Nanobody substitutions against a LysR-family regulator

The nanobody in this series covers a mostly helical surface on a LysR-family helix-turn-helix regulatory protein from Pseudomonadota. Several helices and a short loop form a hydrophobic patch there, bordered by glutamate and arginine side chains. All structures and binding changes described here are computational predictions, not experimental observations.

Target sequence: MGLDDALIFTRVVEQHSFTSAAVTLGMQKSTVSRRIAQLEERLGVRLLNRTTRKLRLTEVGQAYYERCRQIM

Starting nanobody: DVQLVESGGGLVQAGGSLRLSCAASGFTISDYNMYWGRQAPGKGREWVSFIFTEFDLTAYASSVKGRFTISRDNAKNTLYLQMNNLKPEDTALYYCAKIDYRGGMSYSSWGQGTQVTVSS

Co-folded model of the target and the binder:
Amino acid sequence: MGLDDALIFTRVVEQHSFTSAAVTLGMQKSTVSRRIAQLEERLGVRLLNRTTRKLRLTEVGQAYYERCRQIM
Amino acid sequence: DVQLVESGGGLVQAGGSLRLSCAASGFTISDYNMYWGRQAPGKGREWVSFIFTEFDLTAYASSVKGRFTISRDNAKNTLYLQMNNLKPEDTALYYCAKIDYRGGMSYSSWGQGTQVTVSS
Repeated sequence: MGLDDALIFTRVVEQHSFTSAAVTLGMQKSTVSRRIAQLEERLGVRLLNRTTRKLRLTEVGQAYYERCRQIM
Repeated sequence: DVQLVESGGGLVQAGGSLRLSCAASGFTISDYNMYWGRQAPGKGREWVSFIFTEFDLTAYASSVKGRFTISRDNAKNTLYLQMNNLKPEDTALYYCAKIDYRGGMSYSSWGQGTQVTVSS
């Protein structure tokens, strides 16, 4: 369901960390990362920039995050 | 059998408006994530606007936000891009695309495009 993926993504964005989000959600870090990658593939677009040391939203990622905030 | 046919392009003065259409056949547009992209002469392709099936989400490139609006008409199975306050840098071949998600992977299918030329 898309709501679960939206929650996972939102937590990662808000905490600026896959690791911190995983702890908060009671999930393995690898599962958090995989679920977000699967979300991105299903959407057909990147939401996060994964080539930097700091986690950053793409333009579409910012729009997705803002919408997720509105429905949660 | 998937076909996407773009139309509505043309020559327009800066500050003007155009509405692009993408008539779809072989699939129902409301079931798929779709987008408009463009390619300016001598430049790579860039995305312009997305419309997602989830959460009625739309997204826009920063260069067009506030000026362009993506929408769909499910009864006509047609995707639209309303383009207002056009600028010369919007000159490009505009194409619509369908995102197909199968086997854990996404594939884009796109039409031939419609030319938009904005004169200064």

Residues are numbered sequentially along each chain, with no antibody numbering scheme. At the start, the nanobody's CDR2 region lays Phe50, Phe52, Phe55 and Leu57 across the patch, while its Glu54 forms a salt bridge with target Arg42. From CDR3, Ile99, Tyr101 and Ser106 meet the target around Glu41, Arg42 and Gly44, and framework residues Trp47 and Ser62 reach target Glu59.

Every substitution is in the nanobody. Each candidate is built on and compared with the reference, meaning the best design so far, and its substitutions carry forward only if it becomes the new reference.

1. Does Y101L improve the fit to the target? No, predicted binding worsens. In CDR3, Tyr101 rests against target Glu41 and Arg42, and with leucine there the model finds no reliable placement for the nanobody. A broad aromatic ring may cover these long, charged side chains better than a smaller, branched group can.

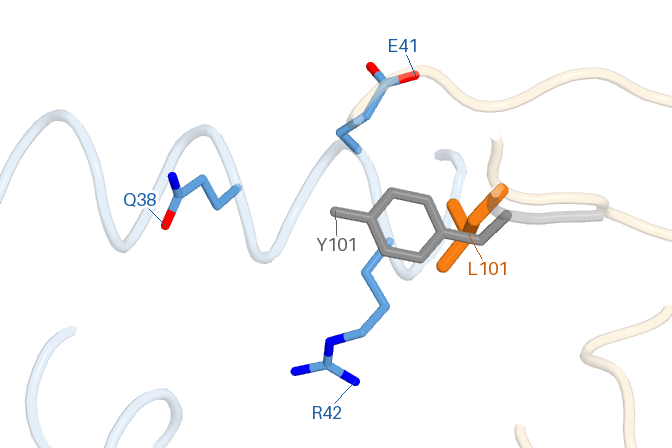
Y101L overlaid on the reference pose, with the old side chain in gray, the new one in orange, and target Gln38, Glu41 and Arg42 in blue. Here and below, any dashes link polar atoms that lie close in one sampled model; a bond that most other predictions lack is treated as absent in the text.

2. How does F55L change affinity for the target? It is predicted to raise it greatly. Leucine at this CDR2 position gives up the ring's contact with target Ala6, but still packs against Tyr64 and Ile71 and keeps the backbone hydrogen bond to Arg67. Next door, nanobody Glu54 gains contact with target Leu43, so the smaller hydrophobic residue may let the loop settle more comfortably. This candidate becomes the reference.

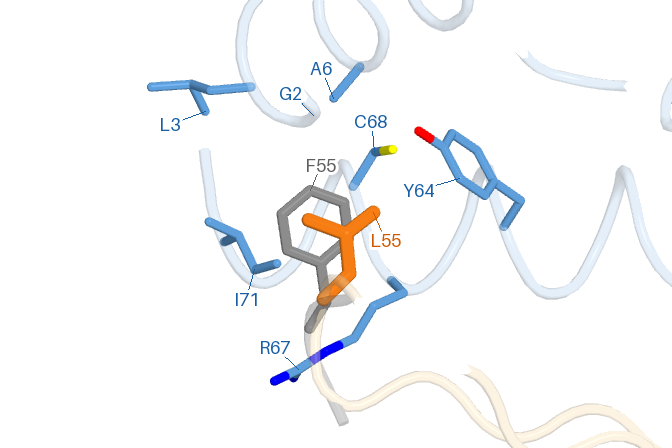
F55L among target residues including Ala6, Tyr64, Arg67 and Ile71.

3. Is I29V+M105R+S108D deleterious to binding? Yes, strongly so in the prediction. Position 29 in CDR1 and position 108 in CDR3 make no lasting target contact before or after, and position 105 loses only a faint touch on target Glu41. The damage seems indirect: nanobody Ser106 loses a hydrogen bond to target Glu41, and Tyr101 and Glu54 slip off target Arg42 and Leu43, respectively. New contacts with target Gly44 and the Leu43 backbone apparently do not compensate.

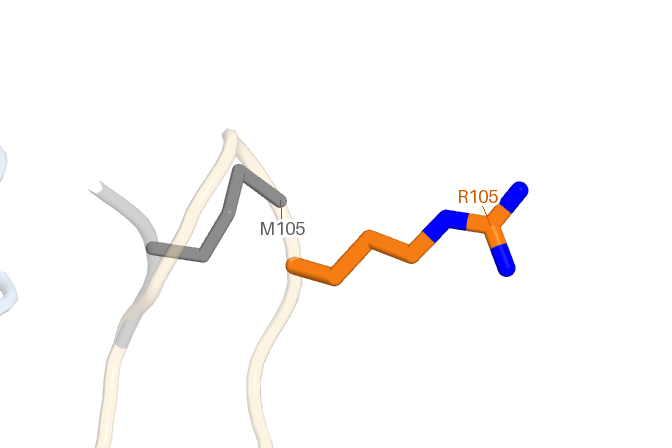
M105R with the earlier nanobody overlaid on the new pose, and no target residue near enough to draw.

4. Does F50L+I99N make the interface more complementary? No, computed binding is far worse, and the complex has no dependable pose. In the reference, Phe50 of CDR2 covers target Val45 and Val60, while Ile99 of CDR3 lies against target Gly44. Shrinking one and making the other polar probably erodes hydrophobic packing, though their effects cannot be separated.

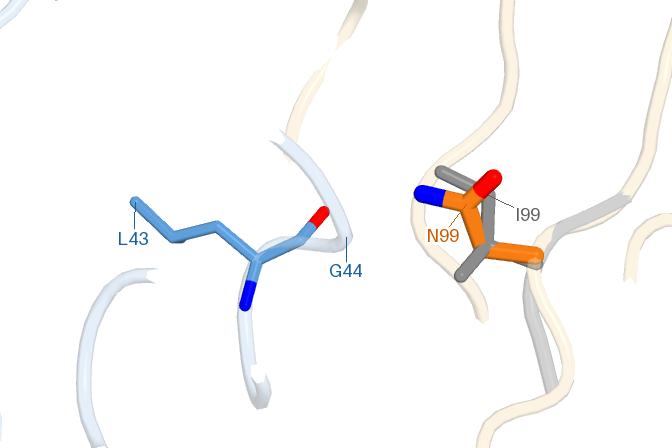
I99N overlaid on the reference pose, beside target Leu43 and Gly44.

5. What does N33L+D56E+S106R do to affinity? It is expected to lower it sharply. Nanobody Asn33 and Asp56 only graze the target, but Ser106 is hydrogen-bonded to target Glu41, with both backbones taking part. The candidate cannot be placed with confidence, perhaps because arginine is too bulky for such a close approach.

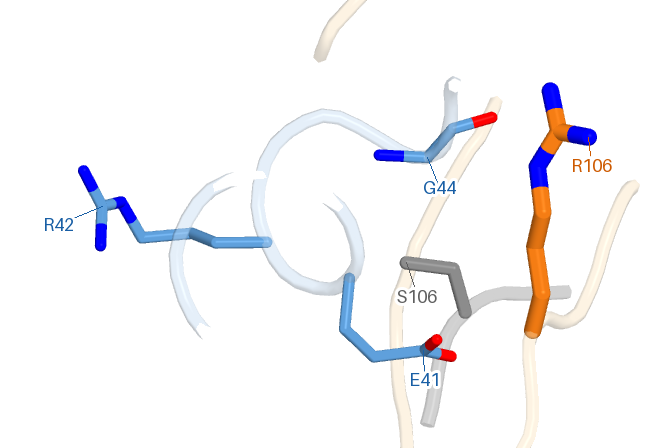
S106R overlaid on the reference pose, near target Glu41, Arg42 and Gly44.

6. Does I29V+T53P+M105R harm binding? No, it is predicted to help, and all three substitutions join the reference. Positions 29 and 53 have no stable target contact, and Arg105 brushes target Glu41 as methionine does. Nanobody Glu54 trades its packing on target Leu43 for a hydrogen bond to Tyr64, so the neighboring proline may be shaping CDR2. Candidate 3 shares I29V+M105R, which suggests that the gap between them comes from adding T53P, omitting S108D, or both.

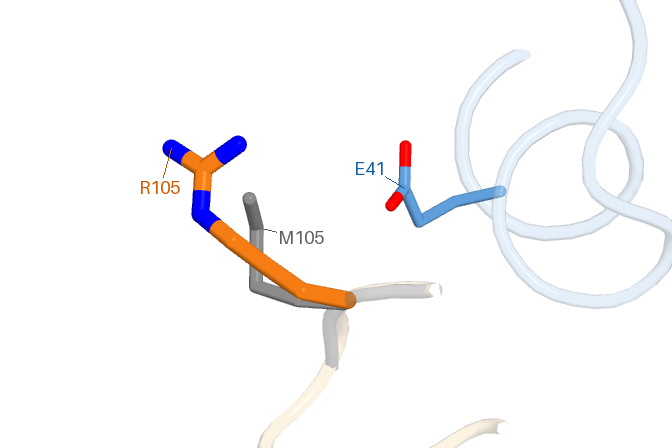
M105R beside target Glu41.

7. Does F50N improve complementarity? No, modelled binding becomes much worse. Nanobody Phe50 packs against target Val45 and Val60, and this substitution alone leaves no trustworthy pose. Valine side chains offer a small polar amide nothing to hydrogen-bond with, so the loss of hydrophobic cover is the likely cause.

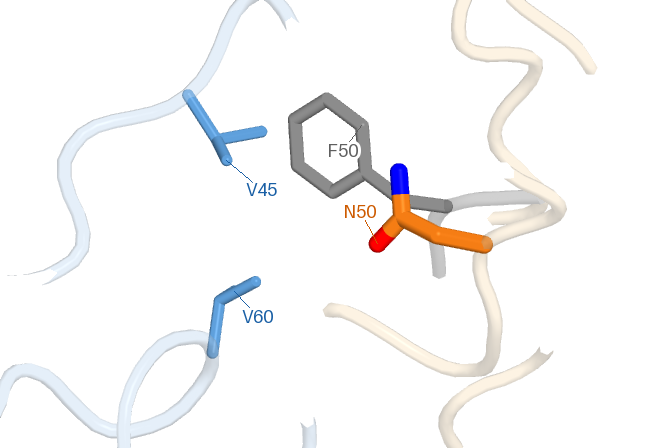
F50N facing target Val45 and Val60.

8. How does N33L+D56E+S106E affect affinity? Predicted affinity falls steeply, with no clear binding pose. In this reference, Asn33 of CDR1 hydrogen-bonds to the backbone of target Arg42, which a leucine side chain cannot do. Replacing nanobody Ser106 with glutamate also puts a negative charge near target Glu41. Either could hurt, and because candidate 5 also carries N33L+D56E, position 106 cannot take the blame alone.

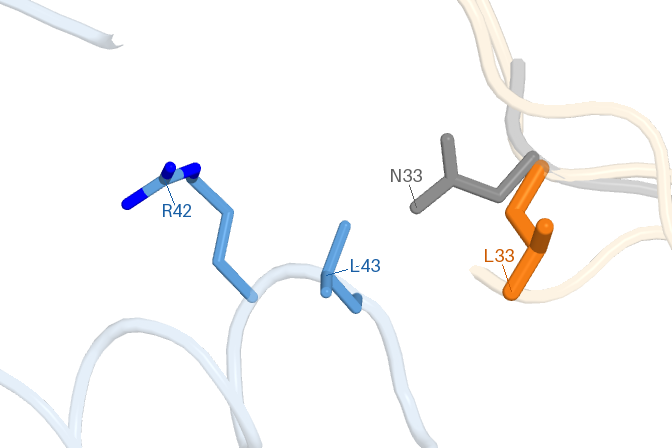
N33L overlaid on the reference pose, next to target Arg42 and Leu43.

9. Is E54W+G104M deleterious? Yes, the model predicts a large loss and cannot settle on a pose. Nanobody Glu54 pairs with target Arg42 and hydrogen-bonds to Tyr64, and tryptophan removes the charge while adding bulk. Gly104 in CDR3 hardly meets target Glu41, but replacing it could restrict the loop's shape.

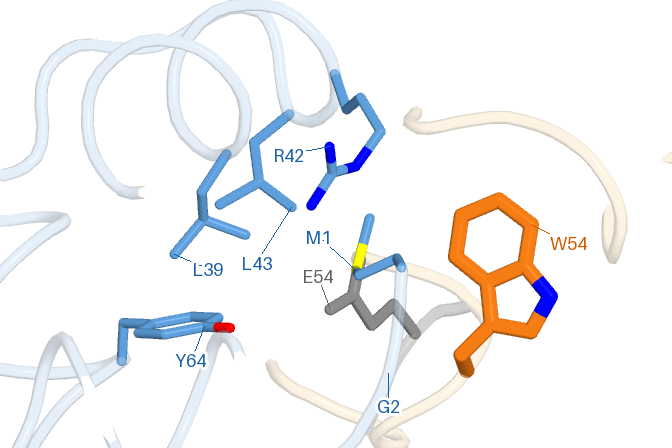
E54W among target residues including Arg42, Leu43 and Tyr64.

10. Does D56N+R105Y give a better fit? No, computed binding worsens. Position 56 in CDR2 skims target Arg67 before and after, as position 105 in CDR3 does target Glu41, so the contacts do not explain the result. One possibility is weaker long-range attraction, since each substitution removes a charge opposite to that of the nearby target residue.

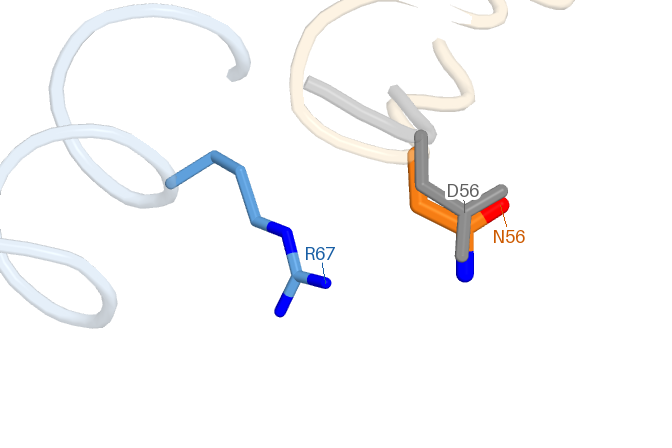
D56N beside target Arg67.

11. How does Y101D+G104N+S106K change affinity? It lowers it greatly in the prediction. Within CDR3, Asp101 keeps only a glancing contact with target Glu41, where tyrosine covers both Glu41 and Arg42. Nanobody Lys106 loses serine's hydrogen bonds, and position 104 stays marginal. The loop appears to lose its hold, possibly with added repulsion between the aspartate and target Glu41.

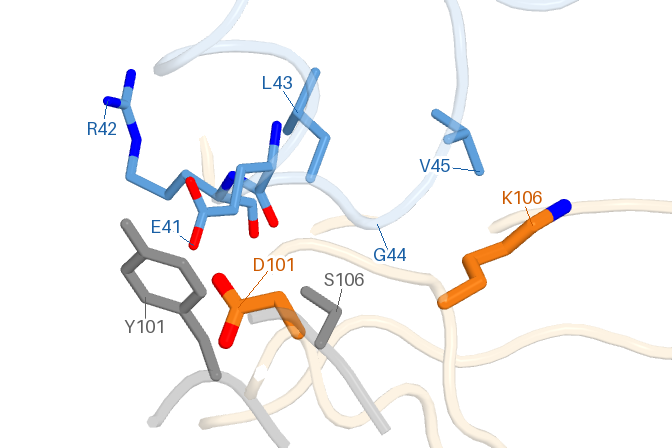
Y101D and S106K along the target stretch from Glu41 to Val45.

12. Is A59S+S106F harmful to binding? Yes, the predicted harm is severe. Ala59 in CDR2 sits against target Val60, and Ser106 in CDR3 bonds to target Glu41, but no convincing complex emerges once both are replaced. A hydroxyl may suit the valine poorly, and a phenyl ring may crowd the backbone that serine approaches.

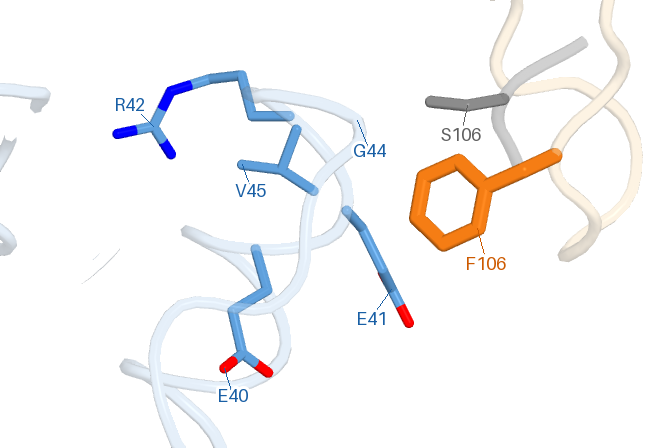
S106F near target residues including Glu41, Arg42 and Gly44.

13. Does L55G+Y101L+S106Y improve the interface? No, modelled binding is far weaker and the pose is uncertain. Glycine strips away the CDR2 side chain that lies against target Tyr64, Arg67 and Ile71, while the other substitutions replace CDR3 residues that hold target Glu41. Y101L is already unfavorable alone in candidate 1, and disturbing both loops probably compounds the cost.

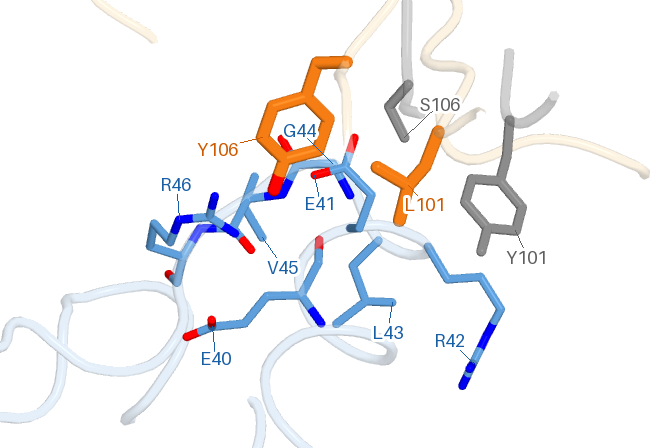
S106Y and Y101L overlaid on the reference pose, along target Glu40 to Arg46.

14. What happens to affinity with L55I+L57V+I99V? It is predicted to drop a long way. In CDR2, Ile55 and Val57 reach the same target residues as the leucines, while Val99 in CDR3 has only a loose touch on target Gly44 and Leu43. Nanobody Asn33 and Glu54 also lose their hydrogen bonds to target Arg42 and Tyr64, respectively. Shorter side chains, or branching nearer the backbone, may shift how the whole nanobody sits.

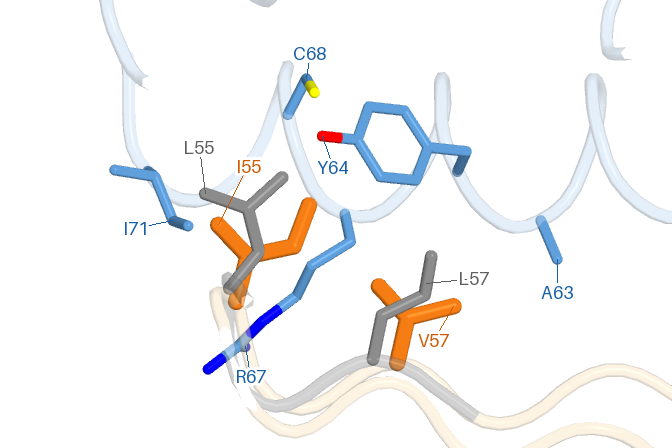
L55I and L57V against target Ala63, Tyr64, Arg67, Cys68 and Ile71.

15. Is D56N+Y101R+S106Y deleterious? Yes, computed binding suffers badly. Nanobody Arg101 swaps tyrosine's packing for a salt bridge with target Glu41. Tyr106 hydrogen-bonds to the target backbone at Glu41 and Arg42 and packs against both and Gly44, while nanobody position 56 stays peripheral. These contacts look attractive and do not readily explain the result, although the bond from position 106's own backbone is gone.

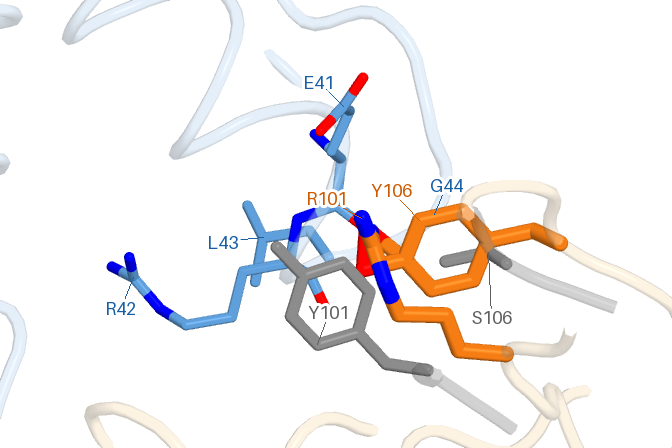
S106Y and Y101R beside target Glu41, Arg42, Leu43 and Gly44.

16. Does Y101R+S106Y+S108D improve complementarity? No, predicted binding is much poorer. Here Arg101 finds no steady partner, and position 108 remains out of contact. Nanobody Tyr106 packs against target Glu41 and Gly44 and bonds to the Glu41 backbone, but again its own backbone bond is missing. Together with candidate 15, this suggests that extra packing cannot replace the original tyrosine and serine arrangement.

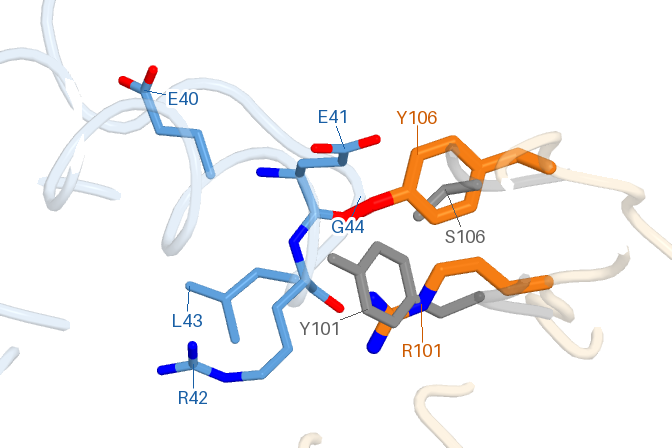
S106Y and Y101R along target Glu40 to Gly44.

17. How does E54Y+D56T+Y101I alter affinity? Expected affinity falls heavily, and the model gives no reliable pose. CDR2 loses Glu54's salt bridge to target Arg42 and the negative charge near target Arg67, while CDR3 loses the ring over target Glu41 and Arg42. Any of these could contribute.

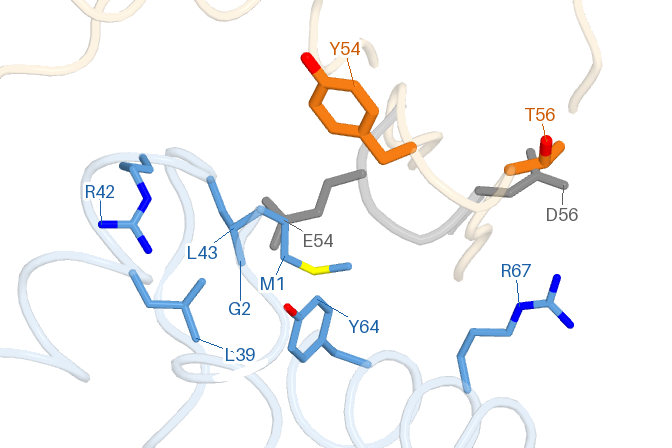
E54Y and D56T among target residues including Arg42, Tyr64 and Arg67.

18. Is L55M+L57W detrimental to binding? No, it is predicted to be advantageous, and both substitutions enter the reference. Met55 gives up packing on target Arg67 but keeps its backbone bond there, and adds Ala6 and Cys68 to its contacts with Tyr64 and Ile71. Trp57 retains target Ala63, Tyr64 and Arg67 and extends to Leu43 and Val60. A flexible chain and a broad ring plausibly fill the patch more completely, outweighing nanobody Glu54's lost hydrogen bond to target Tyr64, though neither can be credited alone.

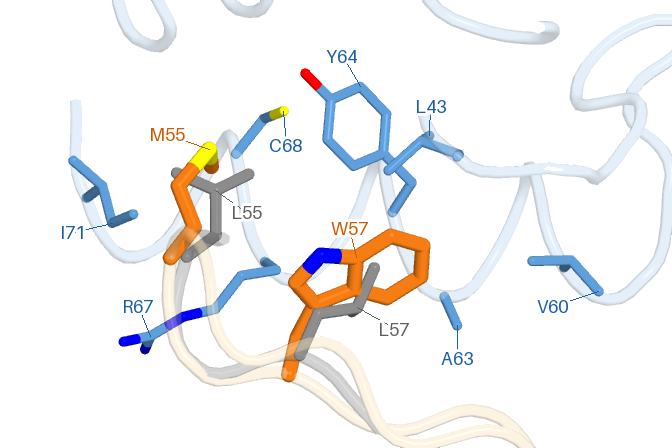
L55M and L57W against target residues including Leu43, Val60, Tyr64 and Cys68.

19. Does N33Y+M55E+R105S make a better fit? No, modelled binding is far worse, with no secure placement. Glutamate puts a charge where Met55 lies among target Ala6, Tyr64, Cys68 and Ile71, which is probably costly. The candidate also replaces nanobody Asn33, now bonded to the backbone of target Leu43, and removes the positive charge near target Glu41.

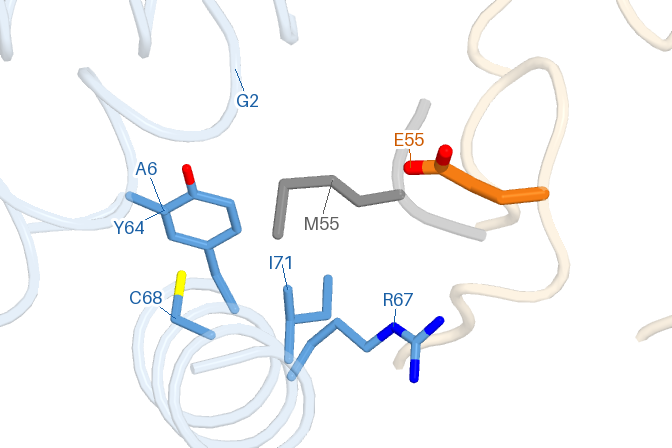
M55E overlaid on the reference pose, among target residues including Ala6, Tyr64, Cys68 and Ile71.

The best design overall is candidate 18, which differs from the start by I29V+T53P+F55M+L57W+M105R. It is predicted to bind far better than the starting nanobody, and its interface is modelled with confidence.

Final sequence: DVQLVESGGGLVQAGGSLRLSCAASGFTVSDYNMYWGRQAPGKGREWVSFIFPEMDWTAYASSVKGRFTISRDNAKNTLYLQMNNLKPEDTALYYCAKIDYRGGRSYSSWGQGTQVTVSS

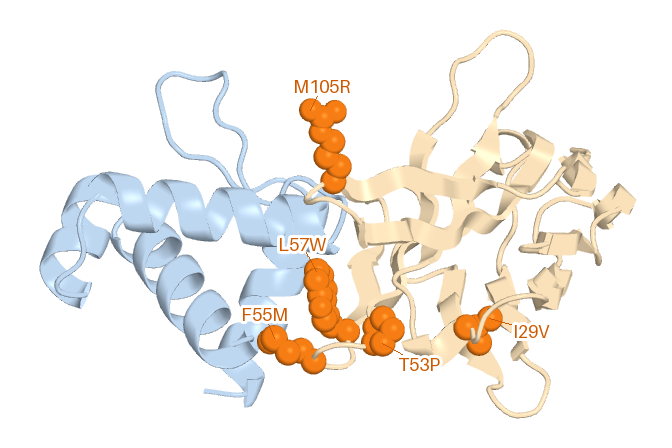
The whole final complex, with the target in pale blue, the nanobody in pale orange and the side chains that differ from the start as orange spheres.

For this target, the predictions favor broad hydrophobic cover from CDR2. That means phenylalanines at 50 and 52 over target Val45 and Val60, a flexible nonpolar residue such as methionine at 55, and with it a large aromatic at 57 spanning target Leu43 and the helix that carries Tyr64. Nanobody Trp47 and Ala59 complete the packing around target Val60, and Ser62 hydrogen-bonds to target Glu59, although positions 47, 52 and 62 are never varied.

Along the target stretch from Glu41 to Gly44, the favored nanobody residues are an aromatic Tyr101, a small hydrogen-bonding Ser106, a hydrophobic Ile99 and a polar Asn33 that reaches the backbone. The best design also keeps acidic residues at 54 and 56, near the target's arginines. Most of these preferences come from combined substitutions, so they are less certain than those for Phe50 and Tyr101.

The predictions argue against a small polar residue at 50, glycine or a negative charge at 55, bulky aromatics at 54, losing the ring at 101 and enlarging Ser106. Added contacts are not enough by themselves: the favored design fills the hydrophobic patch while preserving the backbone hydrogen bonds at its edges.